The target is a Golgi-associated plant pathogenesis-related protein 1-like protein from Haliotis, the abalones. The sequence used here may be only one domain of it.

Target sequence: MGTFVDEVVQCHNLVRTKHGVKELKLNADLTAHAQKWADKLASSGKFEHSNCDFRGENVGENIAMAWKPGGQTLSGKEACDMWYSEISKYDYNKAGFSSGTGHFTQMVWKGSNELGVGIAKGDDGKIYVVANYLPPGNYTGQFQDNVFPPK

The binder is an 82-residue minibinder that starts out as follows.

Starting design: VEEEEEEFEIIMLGYRFFDENGEKKYVIIYLRIIPRGNKKGRAKVVVIDDDEEEEEEVEVEVADPEEKLERLLRKALRIFRQ

Backbone model:
Amino acid sequence: MGTFVDEVVQCHNLVRTKHGVKELKLNADLTAHAQKWADKLASSGKFEHSNCDFRGENVGENIAMAWKPGGQTLSGKEACDMWYSEISKYDYNKAGFSSGTGHFTQMVWKGSNELGVGIAKGDDGKIYVVANYLPPGNYTGQFQDNVFPPK
Amino acid sequence: VEEEEEEFEIIMLGYRFFDENGEKKYVIIYLRIIPRGNKKGRAKVVVIDDDEEEEEEVEVEVADPEEKLERLLRKALRIFRQ
């Protein structure tokens, strides 16, 4: 799934440049971490966030699952577009946590430097995507300093 | 053949956040899309955090057979009151 991972990185960095923050660096160990969770989701059929630390640290996490009858394909661009679509709801004049914008804010979080990406398909045809971010974003009280409008 | 009206697409999205105390939390968003025709697309938004689970199902009009999933998600989130 190298093409998927590359697309996710490229999509993140496209929007991060628009939002005036530095690009994320793909981290191979963080990718292995994300892939382990994606594999677990696919094998269990459950949609849950991970609780495992990465080297004793918390990580940010965006996850997605997609399914439709007859089979599903999911590109890295499509996954990112779903997460990024929340930008339409974000109010920069009232920067803060909102339950409908947290995928977007993590994607463009200034304080995050590295990205790991995993994808897995279950026997039932569900596709699971895990993106991990280091340092994590979405800290309550820190949105104003980490989330900026696009150019 | 009357098989097309039973097609559902399911999208689930989740993100992590950290509360005022630095405690790890998450939100899950669930979207179930019902095929068009005489049916409207439907989305179910479920918010899960430590203090309460909030669940709301919203109805989204599907006007175009090829409507992109992100557009449907955007419609659903606009209706969901946050």
């Amino acid at each position: 799934m190298g093409t998927f991972v590359d697309e996710v990185v490229q999509c993140h960095n496209l929007v991060r440049t628009k939002h005036g923050v530095k690009e994320l660096k793909l981290n191979a160990d963080l990718t292995a971490h994300a892939q382990k969770w994606a594999d677990k989701l696919a094998s269990s059929g459950k949609f849950e966030h991970s609780n495992c630390d990465f080297r004793g640290e918390n990580v940010g996490e965006n996850i997605a699952m997609a399914w439709k009858p007859g089979g599903q394909t999911l590109s890295g661009k499509e996954a990112c577009d779903m997460w990024y679509s929340e930008i339409s709801k974000y109010d920069y004049n009232k920067a803060g946590f909102s339950s409908g914008t947290g995928h977007f804010t993590q994607m463009v979080w200034k304080g995050s430097n590295e990205l790991g990406v995993g994808i897995a398909k279950g026997d039932d045809g569900k596709i699971y995507v895990v993106a991990n971010y280091l340092p994590p974003g979405n800290y309550t009280g820190q949105f104003q300093d980490n989330v900026f409008p696009p150019k | 053949v009357e098989e097309e009206e039973e097609e559902f697409e399911i999208i689930m999205l989740g993100y992590r956040f950290f509360d005022e105390n630095g405690e790890k939390k998450y939100v899950i968003i669930y979207l179930r899309i019902i095929p068009r025709g005489n049916k409207k697309g439907r989305a179910k938004v479920v918010v899960i955090d430590d203090d309460e689970e909030e669940e709301e199902e919203v109805e989204v009009e599907v006007a175009d057979p090829e409507e992109k999933l992100e557009r449907l998600l955007r419609k659903a989130l606009r209706i969901f009151r946050q």

The site on the target combines several surfaces. An exposed strand runs from Gly60 to Trp67, beside a loop holding Phe47, His49 and Asn51. A helix carries acidic Glu78, Asp81 and Glu86 around an oily Met82. Further loops supply Phe97, Ser99 and the stretch from Pro136 to Thr140, and His103 sits near the middle.

The binder's strand 1, residues 9 to 19, lies along that exposed target strand and pairs with it backbone to backbone. Strand 2 borders the His49 loop, and helix 1 faces the target's acidic helix.

Structures and binding changes alike are computed: each change reflects how a structure prediction model rates the variant's interface, not a laboratory measurement. Each trial is compared with the baseline, the best design so far, which at first is the starting design.

## Trial 1: Met12 and Phe17

What happens with M12E and F17Y, two replacements on the binder's strand 1?

Result: Together they are predicted to boost binding, and both enter the baseline. Met12 lies against target Phe47 and Met65 and pairs with Met65 through its backbone; Glu12 keeps all of this. Tyr17 still touches target Asn138 but gives up Phe97. Elsewhere, binder Phe8 reaches target Trp67, and binder Tyr26 gains a hydrogen bond to Asn51. The contacts don't show which replacement matters more.

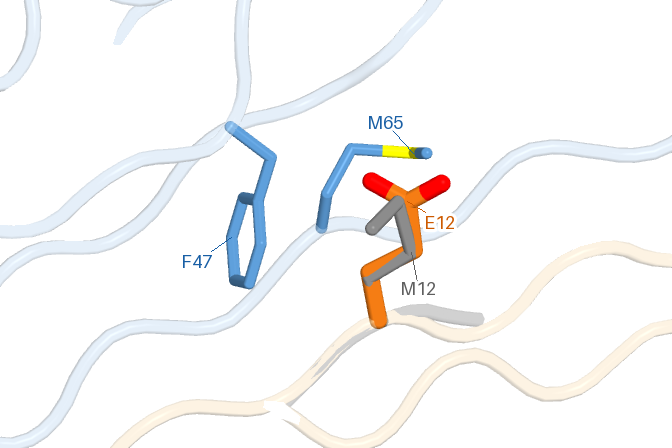
Close-up of M12E, with the old side chain in gray, the new one in orange, and target residues Phe47 and Met65 in blue. Dashes in these pictures mark polar contacts in a single prediction; the description keeps to bonds found in a majority of the models.

## Trial 2: Leu13, Tyr15 and Glu70

Can the baseline take L13A and Y15W on strand 1 along with E70Q on helix 1?

Result: This trio is predicted to diminish binding severely, so the baseline stands. Leu13 presses on target Ala64, Met82 and His103, while Ala13 only grazes its surroundings. Trp15 keeps its backbone hydrogen bond to target His49 but swaps Phe97 for Gly100. Gln70 loses Glu70's firm contact with Asp81 and Met82. Alanine is probably too small to fill leucine's place, though the three changes can't be separated.

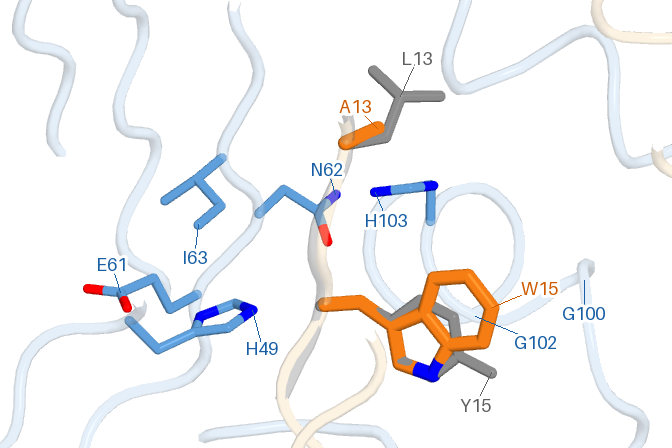
Close-up of Y15W and L13A, with target residues including His49, Ile63, Gly102 and His103.

## Trial 3: Glu9 and Glu70

Does removing two negative charges matter, with E9M on strand 1 and E70L on helix 1?

Result: Predicted binding is essentially unchanged, and neither replacement is kept. Met9 rests on target Lys68 just as Glu9 does, and Leu70 still covers Asp81 and Met82. One possible reading is that two charge effects cancel: an attraction near Lys68 is lost, but so is a repulsion near Asp81.

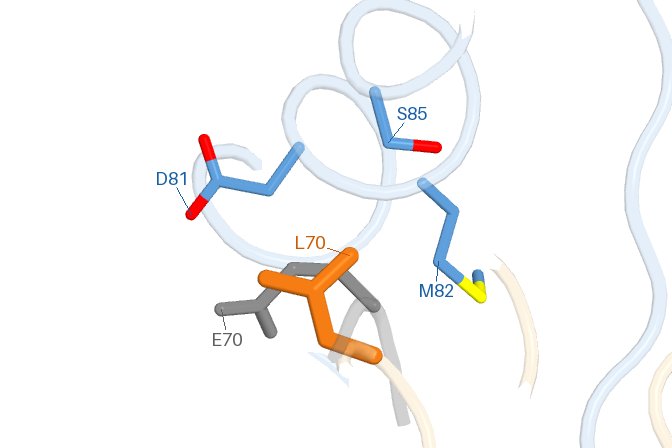
Close-up of E70L, with target residues Asp81, Met82 and Ser85.

## Trial 4: Glu12, Leu13 and Phe18

How does strand 1 respond to E12R, L13V and F18M together?

Result: The model expects weaker binding, and the baseline is unchanged. Arg12 holds on to target Phe47 and Met65 but now sits near Lys126, which has the same charge. Val13 keeps Ala64 and His103 while exchanging Met82 for Trp83. Met18 preserves every listed contact of Phe18, including its backbone pairing with Asn138 and Thr140. Repulsion between Arg12 and Lys126 may contribute, but the trial can't isolate it.

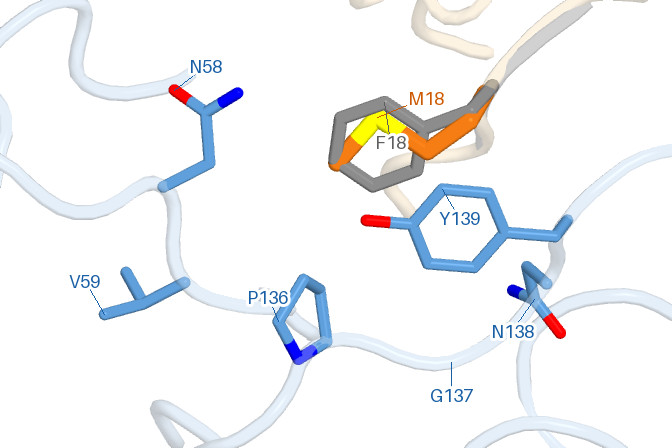
Close-up of F18M, with target residues including Asn58, Pro136, Asn138 and Tyr139.

## Trial 5: Phe8, Leu13 and Glu20

What if position 13 becomes larger, through L13W, alongside the loop replacements F8Y and E20M?

Result: A steep loss of binding is predicted, and nothing is carried forward. Trp13 keeps all of Leu13's contacts and adds target Trp83 and Glu86. Tyr8, however, leaves Trp67 and only skims Lys68 and Pro69, while Met20 stays on Thr140. Binder Ile11 and Glu70 both lose Met82. Tryptophan's bulk may crowd its neighbors here, so a longer list of contacts need not mean a better interface.

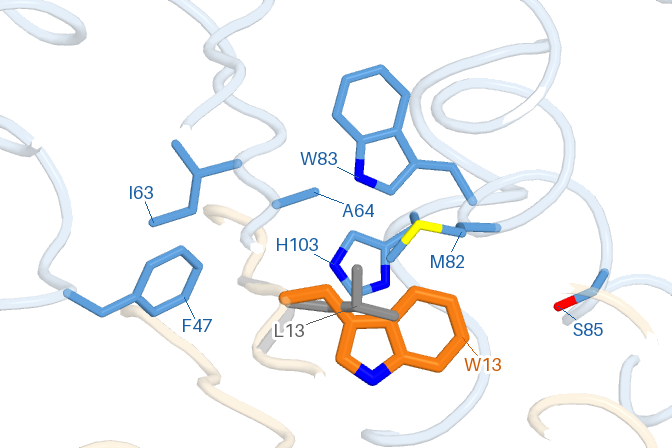
Close-up of L13W, with target residues including Ala64, Met82, Trp83 and His103.

## Trial 6: Asp19 and Ile28

Can polar side chains serve at the end of strand 1 and on strand 2, through D19Q and I28N?

Result: No real change in binding is predicted, so the baseline stays put. Gln19 brushes target Thr140 much as Asp19 does. Ile28 packs against Phe47 and His49; Asn28 keeps Phe47 and meets His49 with a hydrogen bond instead. That polar contact may make up for the oily surface lost.

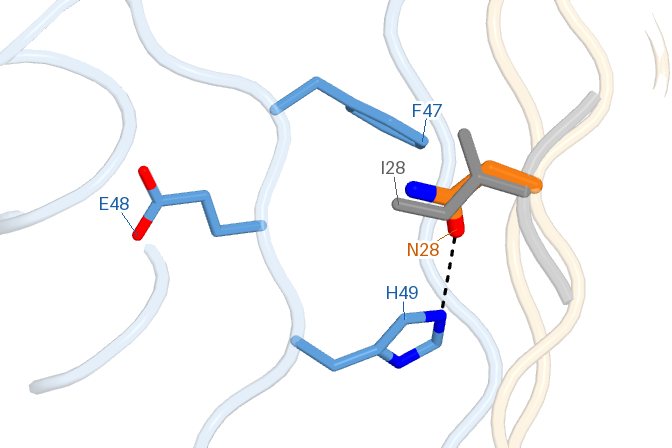
Close-up of I28N, with target residues Phe47, Glu48 and His49.

## Trial 7: Ile10 and Gly14

Does strand 1 tolerate I10K and G14P?

Result: Binding is predicted to fall sharply, and both replacements are dropped. Ile10 touches target Met65 and Trp67 and pairs with Trp67 through its backbone; Lys10 has no lasting contact at all. Pro14 loses Gly14's backbone pairing with Ile63, although it touches Phe47 and Ile63. The whole binder also shifts on the target. Proline generally fits poorly in a paired strand, which may explain part of the loss.

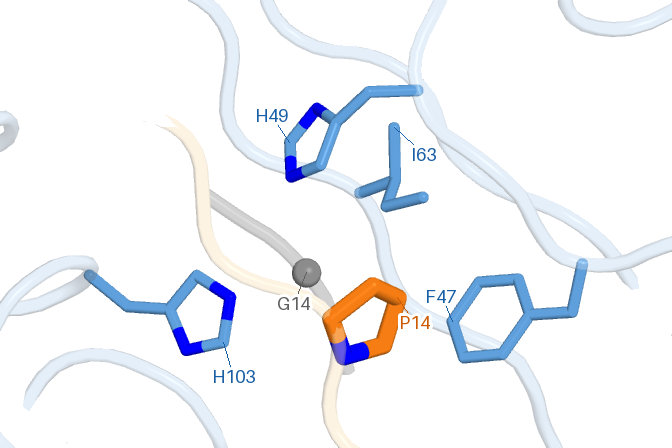
Close-up of G14P, with target residues Phe47, His49, Ile63 and His103.

## Trial 8: Tyr15, Glu20 and Arg81

What follows from Y15P on strand 1, combined with the loop replacements E20D and R81F?

Result: The prediction is much poorer binding, leaving the baseline as it was. In the baseline, Tyr15 makes a backbone hydrogen bond to target His49 and packs against Phe97, Gly102 and His103. Glu20 touches Thr140, and Arg81 sits near like-charged Lys89. The model finds no reliable placement for the variant, so there are no new contacts to compare. Proline within the strand is a plausible culprit, but not an isolated one.

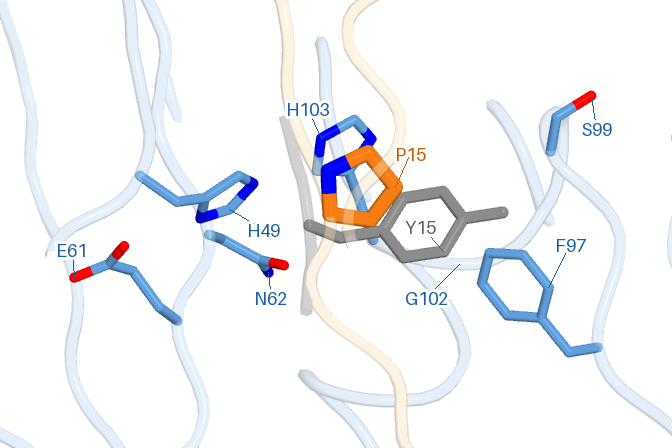
Close-up of Y15P, with target residues including His49, Phe97, Gly102 and His103.

## Trial 9: Ile11, Val27 and Phe80

How does the baseline fare with I11K on strand 1, V27S on strand 2 and F80Y in the closing loop?

Result: The combination is predicted to diminish binding and is not adopted. Lys11 keeps target Met82 and even adds Ala66 and a hydrogen bond to Gln72. Ser27 loses Val27's backbone hydrogen bond to His49, while Tyr80 grazes Lys89 as Phe80 does. Binder Leu77 also lets go of Lys89. A charged lysine beside oily Met82 may cost more than its new contacts return.

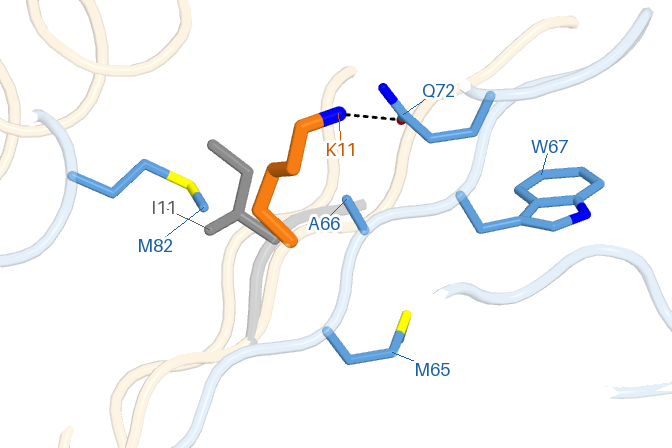
Close-up of I11K, with target residues including Ala66, Gln72 and Met82.

## Trial 10: Glu7, Phe8 and Tyr15

Could an arginine suit the middle of strand 1, with Y15R joined by E7A and F8L in the loop before it?

Result: Binding is predicted to drop heavily, and the baseline holds. Yet Arg15 looks busy: it keeps the backbone hydrogen bond to target His49, forms a salt bridge with Glu86 and bonds to the backbone of Ser98 and Ser99, giving up only Phe97. Leu8 stays on Trp67, and Ala7 skims Pro69 as before. These contacts don't explain the fall.

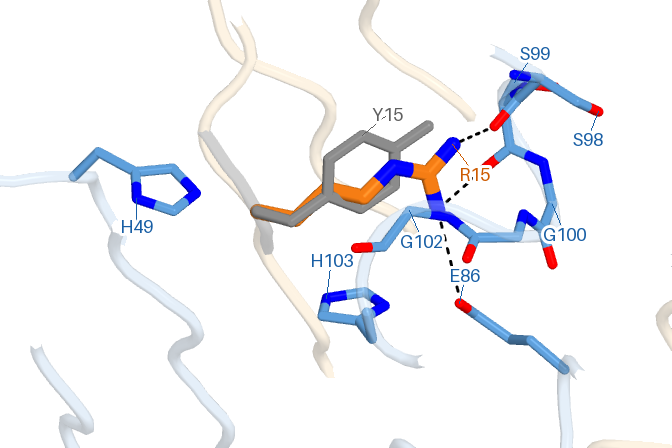
Close-up of Y15R, with target residues including His49, Glu86, Ser99 and His103.

## Trial 11: Asp19 and Leu77

What do D19Y, at the end of strand 1, and L77Q, on helix 1, do together?

Result: A large loss is predicted, so neither is retained. In the baseline, Asp19 merely grazes target Thr140, and Leu77 offers a backbone hydrogen bond to Lys89. The variant has no dependable predicted placement, and these modest starting contacts don't account for so large a drop.

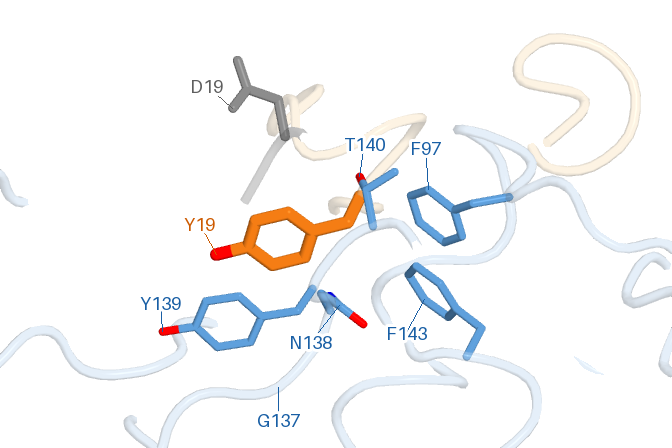
Close-up of D19Y, with the variant laid onto the earlier design's pose and target residues including Asn138, Tyr139 and Thr140.

## Trial 12: Glu6 and Lys39

Do E6D and K39G, both in binder loops, make a difference?

Result: Binding is predicted to stay about level, and the baseline is kept. Neither position has a steady target contact before or after the replacement, which fits the flat outcome.

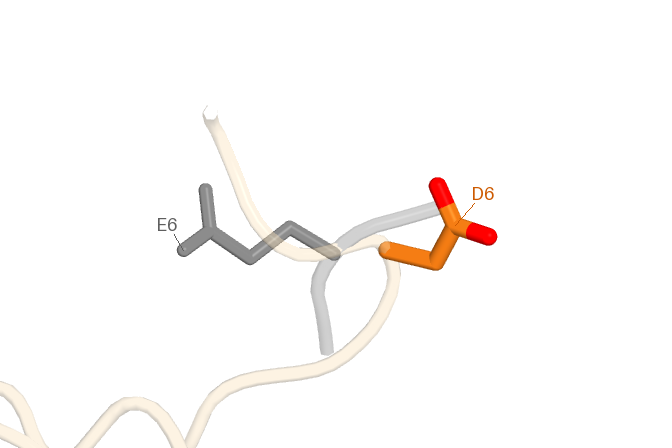
Close-up of E6D, where no target residue is close enough to be drawn.

## Trial 13: Ile10 and Leu73

What changes with I10H on strand 1 and L73A on helix 1?

Result: The pair is predicted to boost binding, and both join the baseline. His10 keeps the backbone pairing and packing with target Trp67 while leaving Met65. Ala73 only grazes Met82, which Leu73 covers more fully. Elsewhere, binder Lys68 forms a salt bridge with target Glu78, and Ile11 gains Ala66. That new attraction between opposite charges may help, though the trial doesn't assign the gain to either replacement.

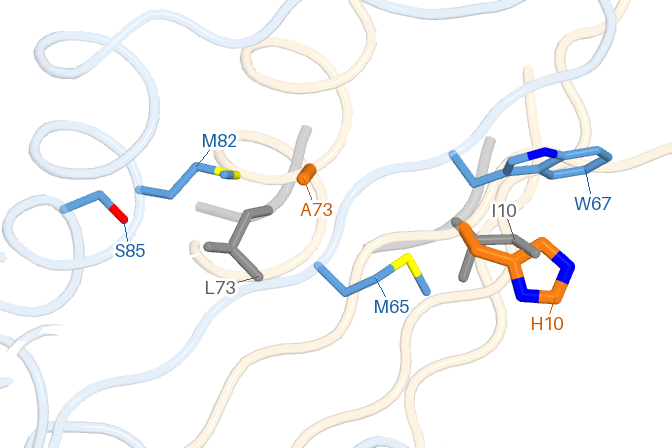
Close-up of I10H and L73A, with target residues Met65, Trp67, Met82 and Ser85.

## Trial 14: Glu9, Tyr15 and Ile28

How does the updated baseline respond to E9M and Y15N on strand 1 with I28Y on strand 2?

Result: Stronger binding is predicted, and all three replacements are carried forward. Met9 stays on target Lys68. Asn15 gives up Phe97 and Ser99 but keeps its backbone hydrogen bond to His49 and adds hydrogen bonds to His103. Tyr28 retains Phe47, adds Glu48 and His49, and bonds to the backbone of His49. Tyrosine, both aromatic and polar, plausibly suits this mixed patch, but the three share the credit.

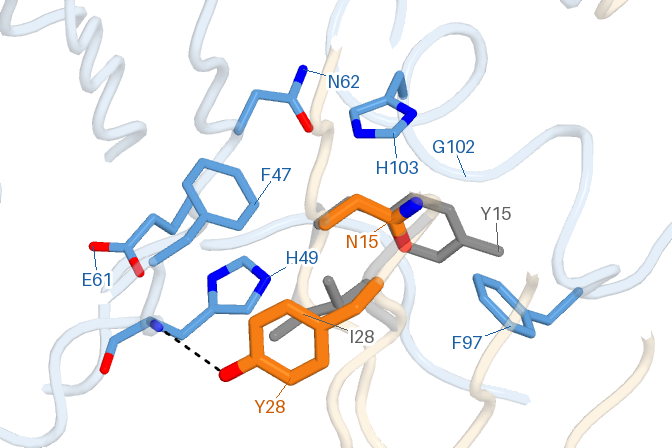
Close-up of Y15N and I28Y, with target residues including Phe47, His49, Gly102 and His103.

## Trial 15: Tyr26 and Leu69

Can the baseline absorb Y26D on strand 2 and L69P on helix 1?

Result: The model sees little difference in binding, so the baseline remains. Asp26 still touches target His49 but loses Tyr26's hydrogen bond to Asn51. Pro69 keeps Gln72 and adds Lys68. Binder Arg16 loses its bond to Ser50 and its backbone pairing with Glu61, while Asn15 picks up Phe97 and Ser99. Gains and losses may roughly balance.

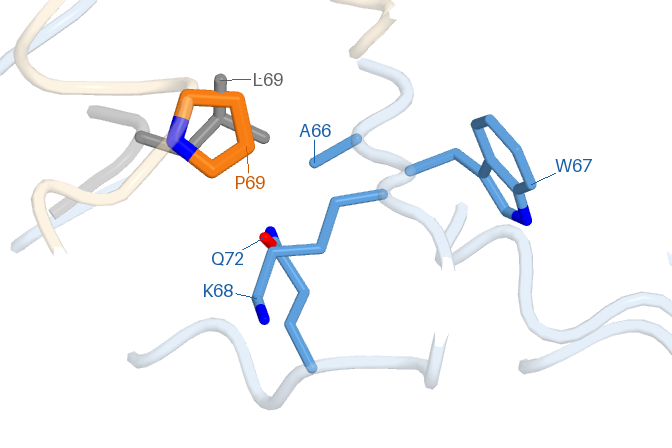
Close-up of L69P, with target residues Ala66, Trp67, Lys68 and Gln72.

## Trial 16: Phe8, Tyr26 and Val27

What happens when Y26D appears with F8T in the loop and V27R on strand 2?

Result: Binding is predicted to weaken, and the set is left behind. Thr8 only brushes target Trp67, which Phe8 covers. Asp26 again lacks the bond to Asn51. Arg27 keeps Val27's contacts and adds a hydrogen bond to Ser99, while Asn15 loses its side-chain bond to His103 and Arg16 its bond to Ser50. Small threonine probably covers Trp67 less well, but that need not be the whole cause.

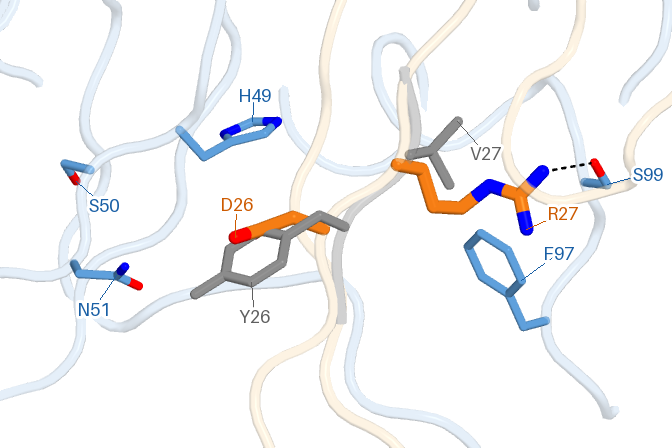
Close-up of V27R and Y26D, with target residues His49, Ser50, Asn51, Phe97 and Ser99.

## Trial 17: Tyr26 and Val27

And with Phe8 left in place, what do Y26D and V27R do?

Result: They are still predicted to diminish binding, so the baseline is unchanged and F8T isn't needed for a loss. Here Arg27 drops the backbone hydrogen bond to target His49 and the contact with Phe97, grazing Glu86, Ser99 and Gly100 instead. The losses at Asn15 and Arg16 recur. Since Y26D came without a clear penalty beside L69P, suspicion leans toward V27R, unless L69P was masking a cost.

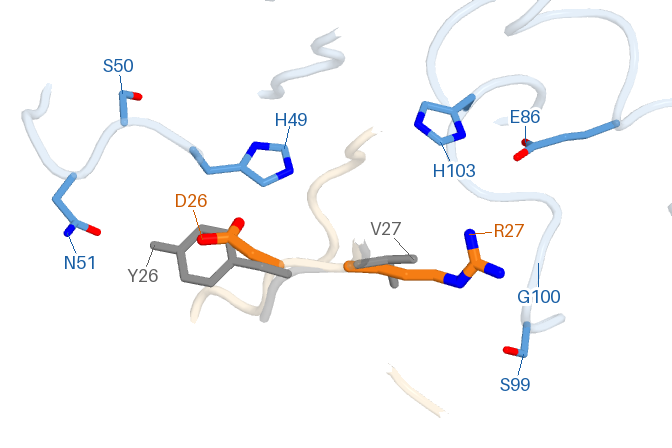
Close-up of V27R and Y26D, with target residues including His49, Asn51, Glu86 and Ser99.

## Trial 18: Val58, Leu72 and Phe80

What do V58E on strand 4, L72I on helix 1 and F80L in the closing loop do?

Result: Much weaker binding is predicted, and none is kept. Positions 58 and 72 have no steady target contact before or after, and Leu80 keeps the backbone hydrogen bond to target Lys89. Elsewhere, binder Lys68 loses its salt bridge with Glu78, and Arg74 leaves Asp81. Losing those attractions may contribute, but the replaced residues' own contacts don't explain the result.

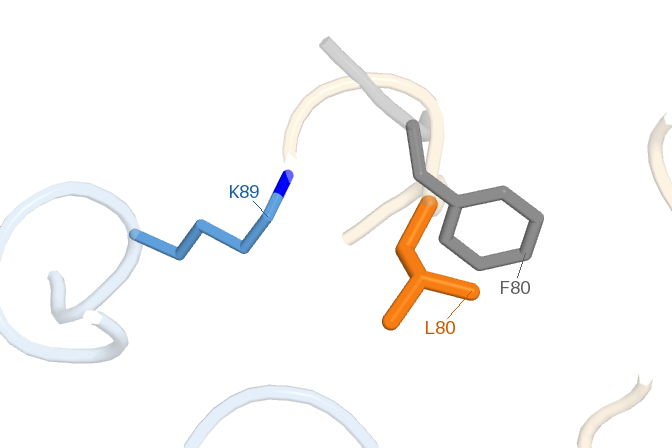
Close-up of F80L, with target residue Lys89.

## The best design

The baseline set in trial 14 is the overall best. It carries E9M, I10H, M12E, Y15N, F17Y, I28Y and L73A, and its binding is predicted to be far better than the starting design's.

Final design: VEEEEEEFMHIELGNRYFDENGEKKYVYIYLRIIPRGNKKGRAKVVVIDDDEEEEEEVEVEVADPEEKLERLARKALRIFRQ

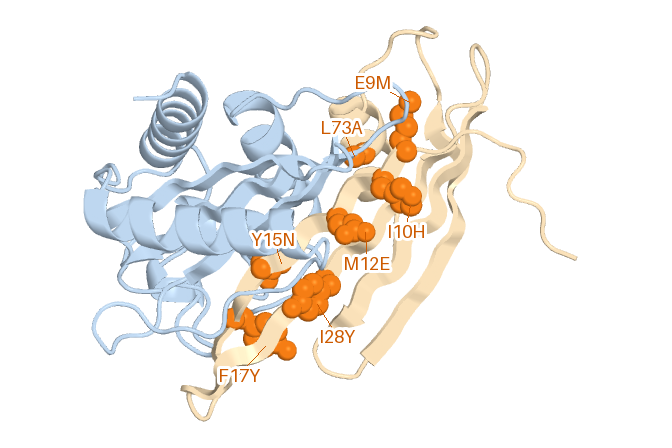
The whole final complex, with the target in pale blue, the binder in pale orange, and side chains that differ from the start as orange spheres.

## What this target wants from a binder

The predictions favor a strand laid along target residues 61 to 67, with backbone pairing kept intact at binder positions 10, 12, 14 and 16. Proline at 14 or 15 appears only in variants with large predicted losses. Arg16, never replaced, adds a salt bridge with Glu61.

Position 13 favors leucine: alanine, valine and tryptophan all appear in weaker variants, though always in company. Position 10 accepts histidine against Trp67, while lysine there came with a large loss. At position 12, glutamate is favored over arginine, which sits near Lys126. At position 15, asparagine beside His49 and His103 belongs to the best design, whereas tryptophan, proline and arginine came with steep losses.

On strand 2, an aromatic side chain with a polar group, such as Tyr28, suits Phe47 and His49. Small, oily Val27 looks safer than arginine or serine. Phe8 is best left as a cover for Trp67, since no replacement there came with a gain. Facing the acidic helix, positive charges such as Lys68 and Arg74 make sense.

Most of these lessons come from combined replacements, so they are leanings rather than rules. Whether any of these designs really binds remains unknown.